# Substitutions in a nanobody against a bacterial DUF2750 domain-containing protein

The target was a bacterial DUF2750 domain-containing protein: MSKTVKTFAEAAGMTPEARYDYLVEQIKQHKVLWTLQDQDGCVMLTTEDEDCIPMWPTEEAAESWAVDDWSECQTLAIPYDEWHERWVPGMEDDDLFVAVFPVQDDLGVVIPPYELDQRLLTKQSH

The starting nanobody, numbered sequentially along its chain, was: DVQLVESGGGLVQAGGSLRLSCAASGFTFDIFYMYWGRQAPGKGREWVSGISWGSGNTAYAKSVKGRFTISRDNAKNTLYLQMNNLKPEDTALYYCARGIPFRRKPDYWGQGTQVTVSS

This is the structural model for those sequences.
């Protein structure tokens, strides 16, 4: 399958499900996830019954989301090995979810960390 | 008892260097992210740098990136901050903290060590 690299602006305009596919592709390629933090820890978003940590495919995407109340946050790179070994089990123990590639008014797909990690372990040639 | 004890602060001229240390005791050091923060007179707390469990992942505030280097020695339970090319605006009380990034707050902070940079 030929891989088409999208710009950040093109990826941000996609549906939540397509942004999820894009996130998975970018993590498989670069072996890093991006989130935001301040002196109190990671940014945490609350939906109806879920606390979520937002995850982005690139530093630019995370920086672009960090406006207004979030403008003082710093990007945090999460190497895939730390994601798999520490973040997934730790977040599951705390009942935390992932908000996949949020944009302006759209939180994106909200999933358990295990579900994202399973997709990351799947070979792309399937 | 959890303790975080900072040292290595002092008076230094602009352009100089200092190395801060944070000695940790009373807990399992290598299961925590470690952080440096600072507080300048009359200002709020500022996050400076963080380092993951195994030293492989570091992060820096934009104001110090390229000048400061965070590191840790898990065998000695010690966190470090190498500060190069110091500027007067780096003058602050520097403190270390422990935490886990997907939890709300670092749960313990040291008392801090003063760094003063003269022009």
């Amino acid at each position: 399958m030929s891989k088409t690299v999208k710009t950040f602006a093109e990826a941000a305009g996609m549906t939540p499900e397509a942004r999820y596919d894009y996130l998975v592709e970018q993590i498989k390629q670069h072996k890093v996830l991006w989130t935001l933090q301040d002196q109190d820890g990671c940014v945490m978003l609350t939906t109806e019954d879920e606390d979520c940590i937002p995850m982005w495919p690139t530093e630019e995407a995370a920086e672009s989301w960090a406006v207004d109340d979030w403008s003082e946050c710093q990007t945090l790179a999460i190497p895939y090995d730390e994601w798999h070994e520490r973040w997934v089990p730790g977040m599951e123990d705390d009942d935390l979810f992932v908000a996949v590639f949020p944009v302006q008014d759209d939180l994106g797909v909200v999933i358990p960390p295990y579900e994202l990690d399973q997709r990351l372990l799947t070979k792309q040639s399937h | 008892d959890v303790q975080l004890v900072e040292s290595g602060g002092g008076l230094v001229q602009a352009g100089g260097s200092l190395r801060l240390s944070c000695a940790a005791s009373g807990f399992t050091f290598d299961i925590f992210y470690m952080y440096w923060g600072r507080q300048a007179p009359g200002k709020g707390r500022e996050w400076v740098s963080g380092i993951s469990w195994g030293s492989g992942n570091t992060a820096y505030a934009k104001s110090v990136k390229g000048r400061f280097t965070i590191s840790r020695d898990n065998a000695k339970n010690t966190l470090y901050l190498q500060m190069n090319n110091l500027k007067p605006e780096d003058t602050a009380l520097y403190y270390c903290a422990r935490g886990i990034p997907f939890r709300r707050k670092p749960d313990y902070w040291g008392q801090g060590t003063q760094v003063t940079v003269s022009s």

All structures and binding effects described here were computed, not measured.

## Step 1: N57A

N57, in the binder's CDR2, rested against target P79. The predicted binding outlook for N57A was likely neutral, and the parent sequence was kept. Alanine still reached P79 and also touched target A77, suggesting that this contact did not need the amide.

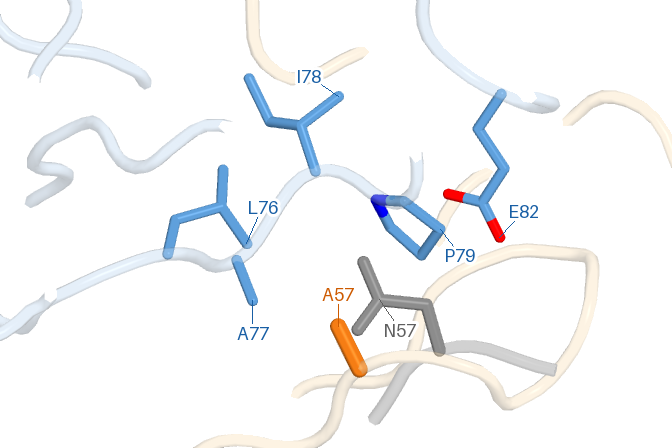
N57A near target A77 and P79, with the old side chain in gray, the new one in orange and target residues in blue. Dashes in these pictures mark polar contacts in a single prediction; the text counts only contacts that most of the models share.

## Step 2: S52K

S52 in CDR2 was hydrogen-bonded to E82, on a target helix. Compared with the parent sequence, the predicted binding outcome for S52K was a loss. The variant could not be placed reliably on the target. Lysine might seem a natural partner for glutamate, but it was probably too long for a site where a short hydroxyl already reached.

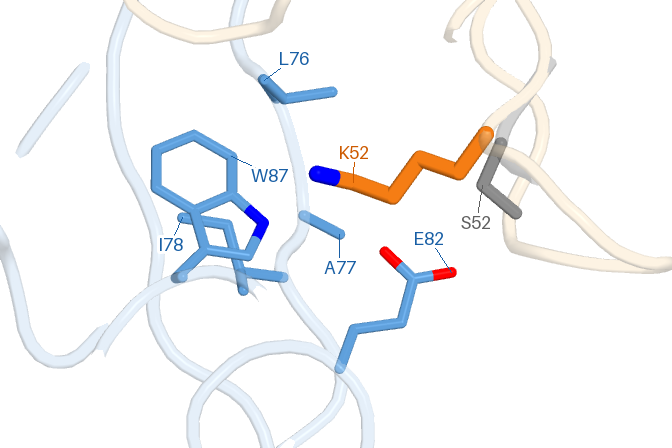
S52K laid onto the parent's pose, near target L76, E82 and W87.

## Step 3: R103L

R103 in CDR3 formed a salt bridge with target D94. R103L amounted to a downgrade in predicted binding. No dependable model of the complex emerged, but leucine cannot pair with a carboxylate, so losing the bridge was the likely cost.

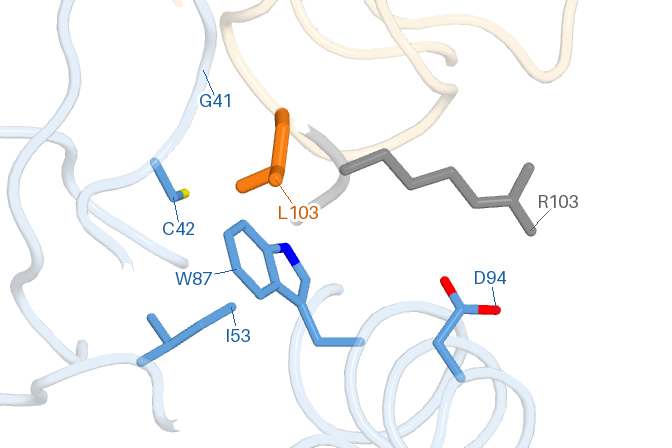
R103L superimposed on the parent's pose, near target G41, C42 and D94.

## Step 4: S52D

S52D put a carboxylate in place of the binder hydroxyl that bonded to target E82. Predicted affinity stood below that of the parent sequence. The binding geometry was uncertain, though repulsion between neighboring acids would be a reasonable explanation.

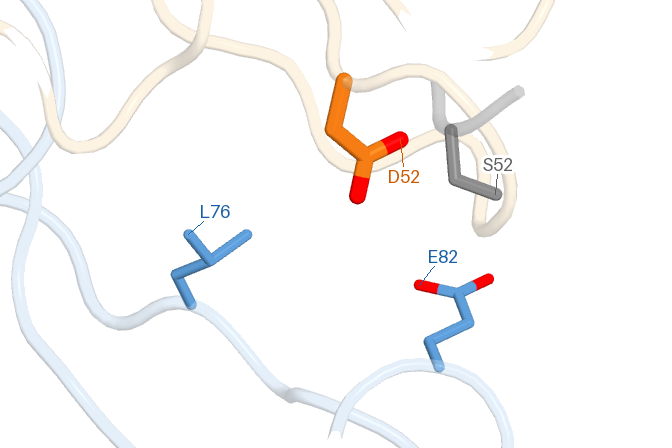
S52D with target L76 and E82.

## Step 5: F102N

F102 in CDR3 lay against a largely hydrophobic patch formed by target W87, G90, M91 and L96. The computed binding outlook for F102N was likely negative. The prediction did not settle on a trustworthy arrangement. Presumably a small polar amide could not replace the ring's broad nonpolar surface.

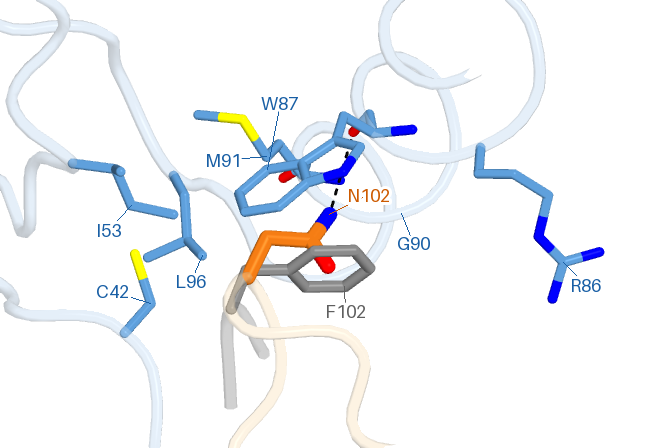
F102N with target W87, G90, M91 and L96.

## Step 6: K105A

K105 in CDR3 leaned on target D40, and their backbones shared a hydrogen bond. Against the parent sequence, the modelled binding outcome for K105A was a wash, so lysine stayed. Alanine kept the backbone bond and added one to target G41. This position seemed to work mainly through its main chain.

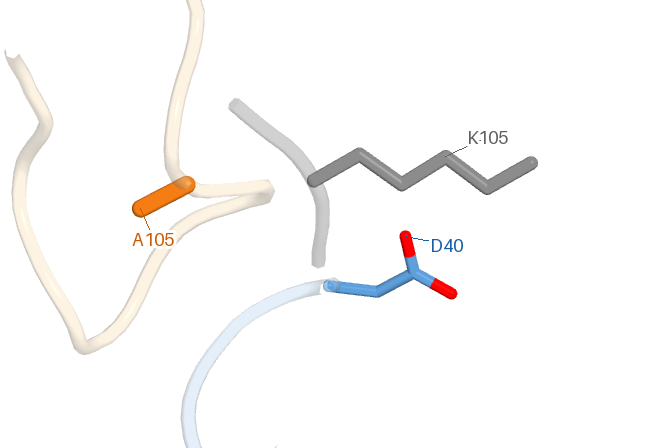
K105A beside target D40.

## Step 7: D107A

D107, near the end of CDR3, had no persistent contact with the target. D107A came out as a large downgrade to predicted binding. No reliable complex was obtained, and the contacts did not explain the result. The aspartate may have helped hold CDR3 in its binding shape.

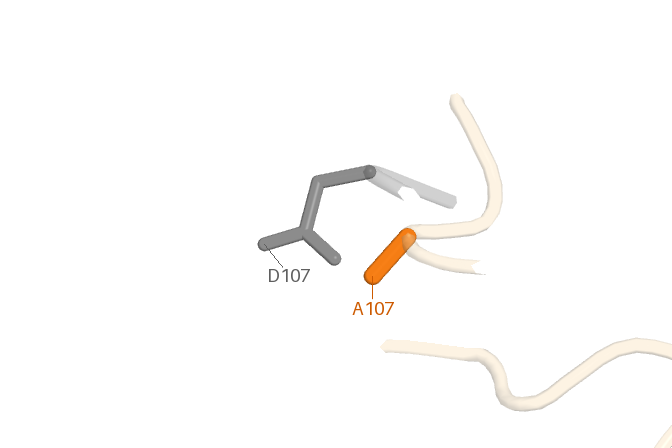
D107A, with no target residue close enough to be drawn.

## Step 8: F102W

F102W enlarged the binder ring that covered target W87, G90, M91 and L96. Predicted affinity rose above that of the parent sequence, and the substitution was carried forward.

Tryptophan kept those contacts, reached target R86 and hydrogen-bonded to target D94. Elsewhere, binder N57 lost its contact with target P79. The indole probably suited this patch because it offered both more nonpolar surface and an NH for the acid at its edge.

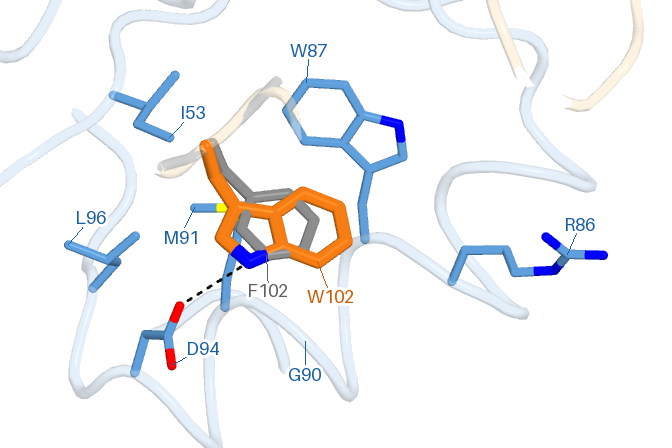
F102W among target R86, W87, G90, M91, D94 and L96.

## Step 9: N57T

In the new parent sequence, binder N57 touched target L76 and A77 and hydrogen-bonded to the A77 backbone. The expected binding outlook for N57T was likely neutral, and it was not adopted. Threonine lost the packing but preserved the hydrogen bond, which may have been enough to match asparagine.

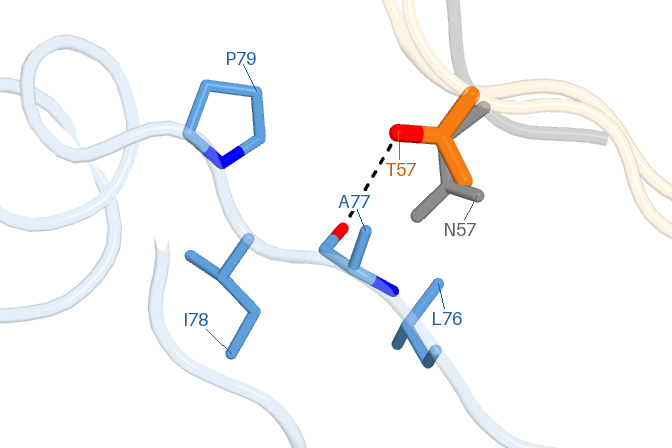
N57T alongside target L76, A77, I78 and P79.

## Step 10: G54Y

G54 in CDR2 made no lasting contact with the target. Relative to the parent sequence, G54Y brought neither gain nor loss in predicted binding, and glycine remained. The tyrosine lay against target E82, but covering a charged side chain with a ring apparently offered little net benefit.

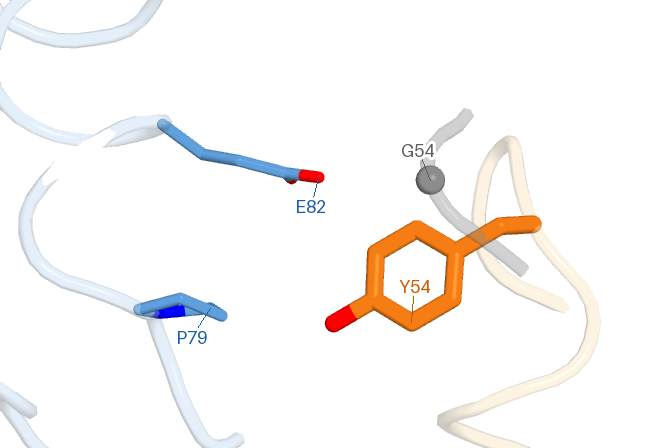
G54Y with target P79 and E82.

## Step 11: W53Y

W53 in CDR2 sat against target E82, R86 and W87. W53Y read as a neutral substitution for modelled binding and was left behind. Tyrosine retained E82 and R86 but no longer reached W87, while binder Y33 gained packing against E82. A smaller aromatic seemed adequate, perhaps helped by that compensation.

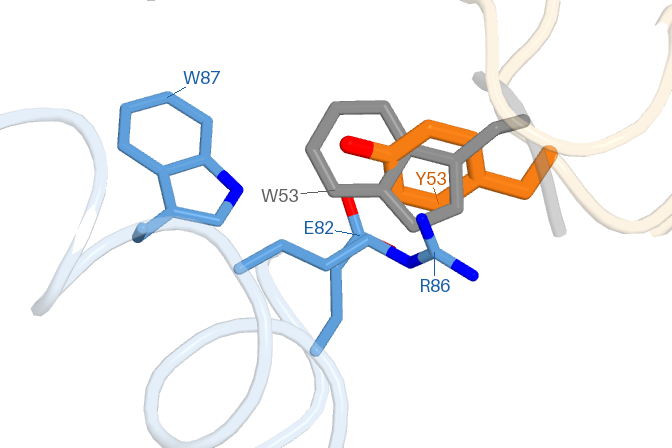
W53Y with target E82, R86 and W87.

## Step 12: I31D

I31 in CDR1 only grazed target R86. Computed affinity after I31D stood above that of the parent sequence, so it was kept alongside F102W. Aspartate formed a salt bridge with R86. The gain probably came from exchanging a marginal hydrophobic contact for a complementary charge.

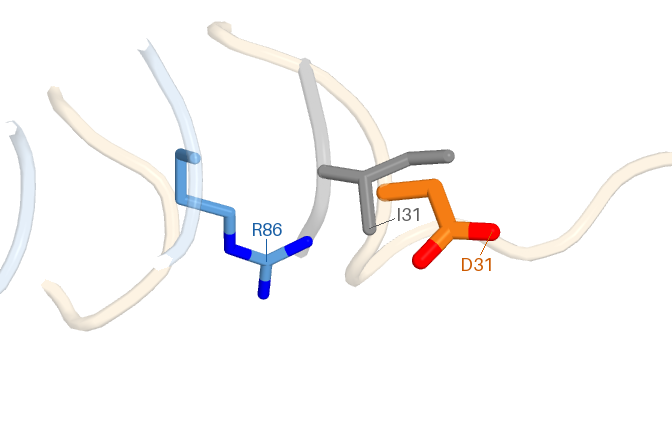
I31D beside target R86.

## Step 13: N57A

With F102W/I31D in place, binder N57 was hydrogen-bonded to the backbone of target A77. The predicted binding outlook for N57A was likely positive, and it joined the parent sequence.

Alanine gave up that bond and settled against target P79. The same substitution had been neutral in step 1, when asparagine already touched P79. Here it restored a contact lost with F102W, which may explain why its value depended on the background.

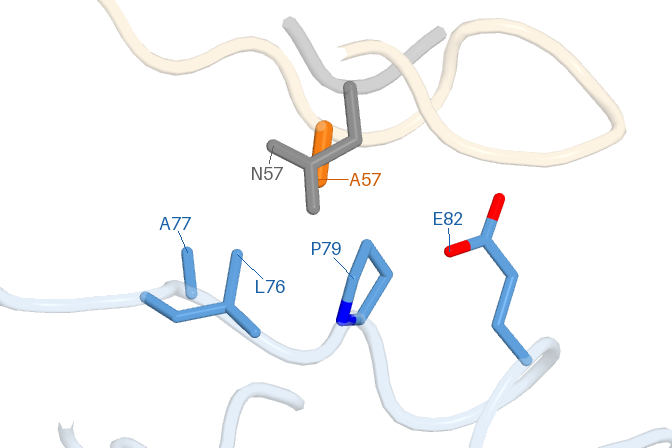
N57A with target L76, A77, P79 and E82.

## Step 14: G56R

G56 in CDR2 hydrogen-bonded through its backbone to target E82. Set against the parent sequence, the computed binding outcome for G56R was a draw, and glycine was retained. Arginine formed a salt bridge with target D81 and rested on E82, but the backbone bond disappeared. The gains and the loss may simply have cancelled.

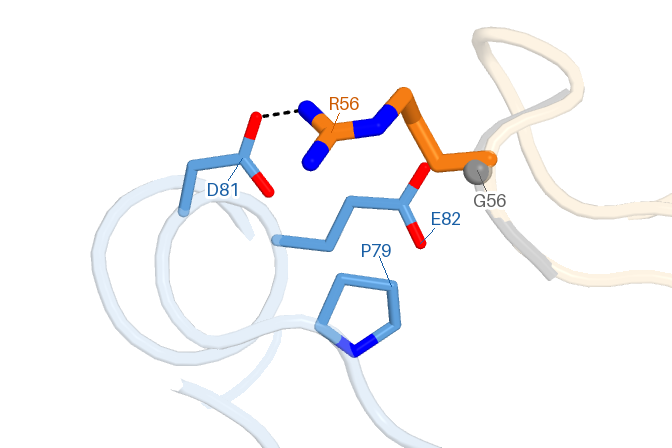
G56R with target P79, D81 and E82.

## Step 15: R103N

Binder R103 still held its salt bridge to target D94. R103N was a downgrade to expected binding. Asparagine only brushed target D40, G41 and D94, and binder R104 lost both its salt bridge to D40 and its hydrogen bond to the G41 backbone. With leucine also unfavorable, the position seemed to need arginine's charge and reach, perhaps partly to keep its neighbor in place.

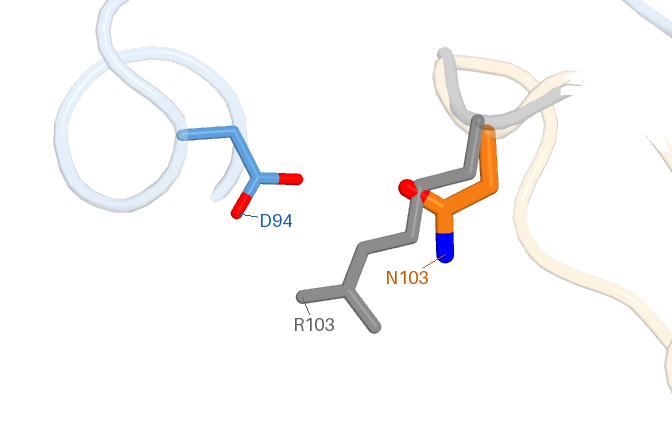
R103N near target D94.

## Step 16: S52D

S52D, now in the F102W/I31D/N57A background, again replaced the binder serine that bonded to target E82. Predicted affinity fell far below that of the parent sequence. The aspartate sat close to E82, supporting the repulsion suspected in step 4. A new contact between binder Y33 and target L76 evidently did not make up for it.

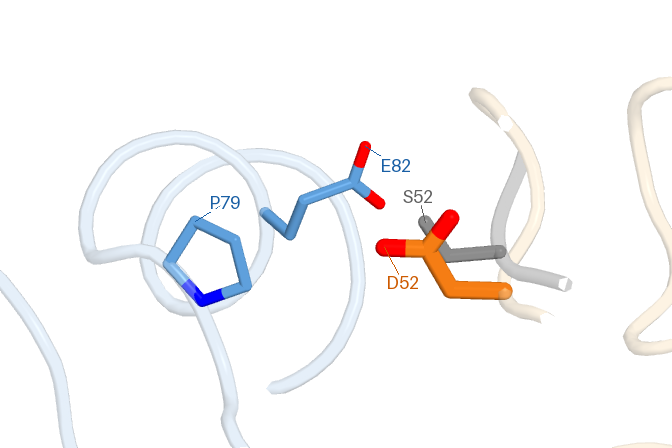
S52D with target P79 and E82.

## What this target wants from a binder

The best design carried I31D/N57A/F102W and was predicted to bind far better than the starting nanobody: DVQLVESGGGLVQAGGSLRLSCAASGFTFDDFYMYWGRQAPGKGREWVSGISWGSGATAYAKSVKGRFTISRDNAKNTLYLQMNNLKPEDTALYYCARGIPWRRKPDYWGQGTQVTVSS

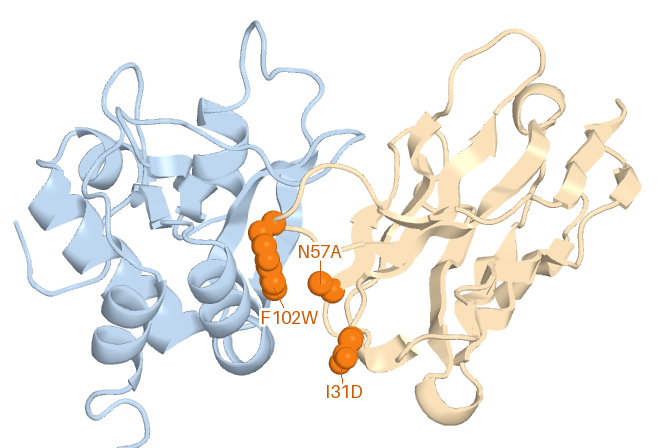
The whole final complex, with the target in pale blue, the binder in pale orange and the side chains changed by I31D/N57A/F102W as orange spheres.

In CDR3, the predictions favored a large aromatic at 102, with tryptophan best covering target W87, G90, M91 and L96 while bonding to D94. They also favored arginine at 103, paired with the same aspartate. The surrounding binder residues gripped a target loop: R104 formed salt bridges with D38 and D40, while P101 and K105 made backbone bonds to C42 and D40, respectively.

In the other binder loops, the preferred residues were an acid at 31 facing target R86, a small hydroxyl at 52 for target E82 and, with the other substitutions present, alanine at 57 against target P79. Either tryptophan or tyrosine served at 53. Framework W47 lay against target Q37, Q39 and Q74 but was never varied.

The predictions argued against either charge at binder position 52, a small polar residue at 102, shorter neutral residues at 103, and removing the carboxylate of D107 despite its lack of steady target contact. The larger side chains tried at 54 and 56 made new contacts without improving predicted binding.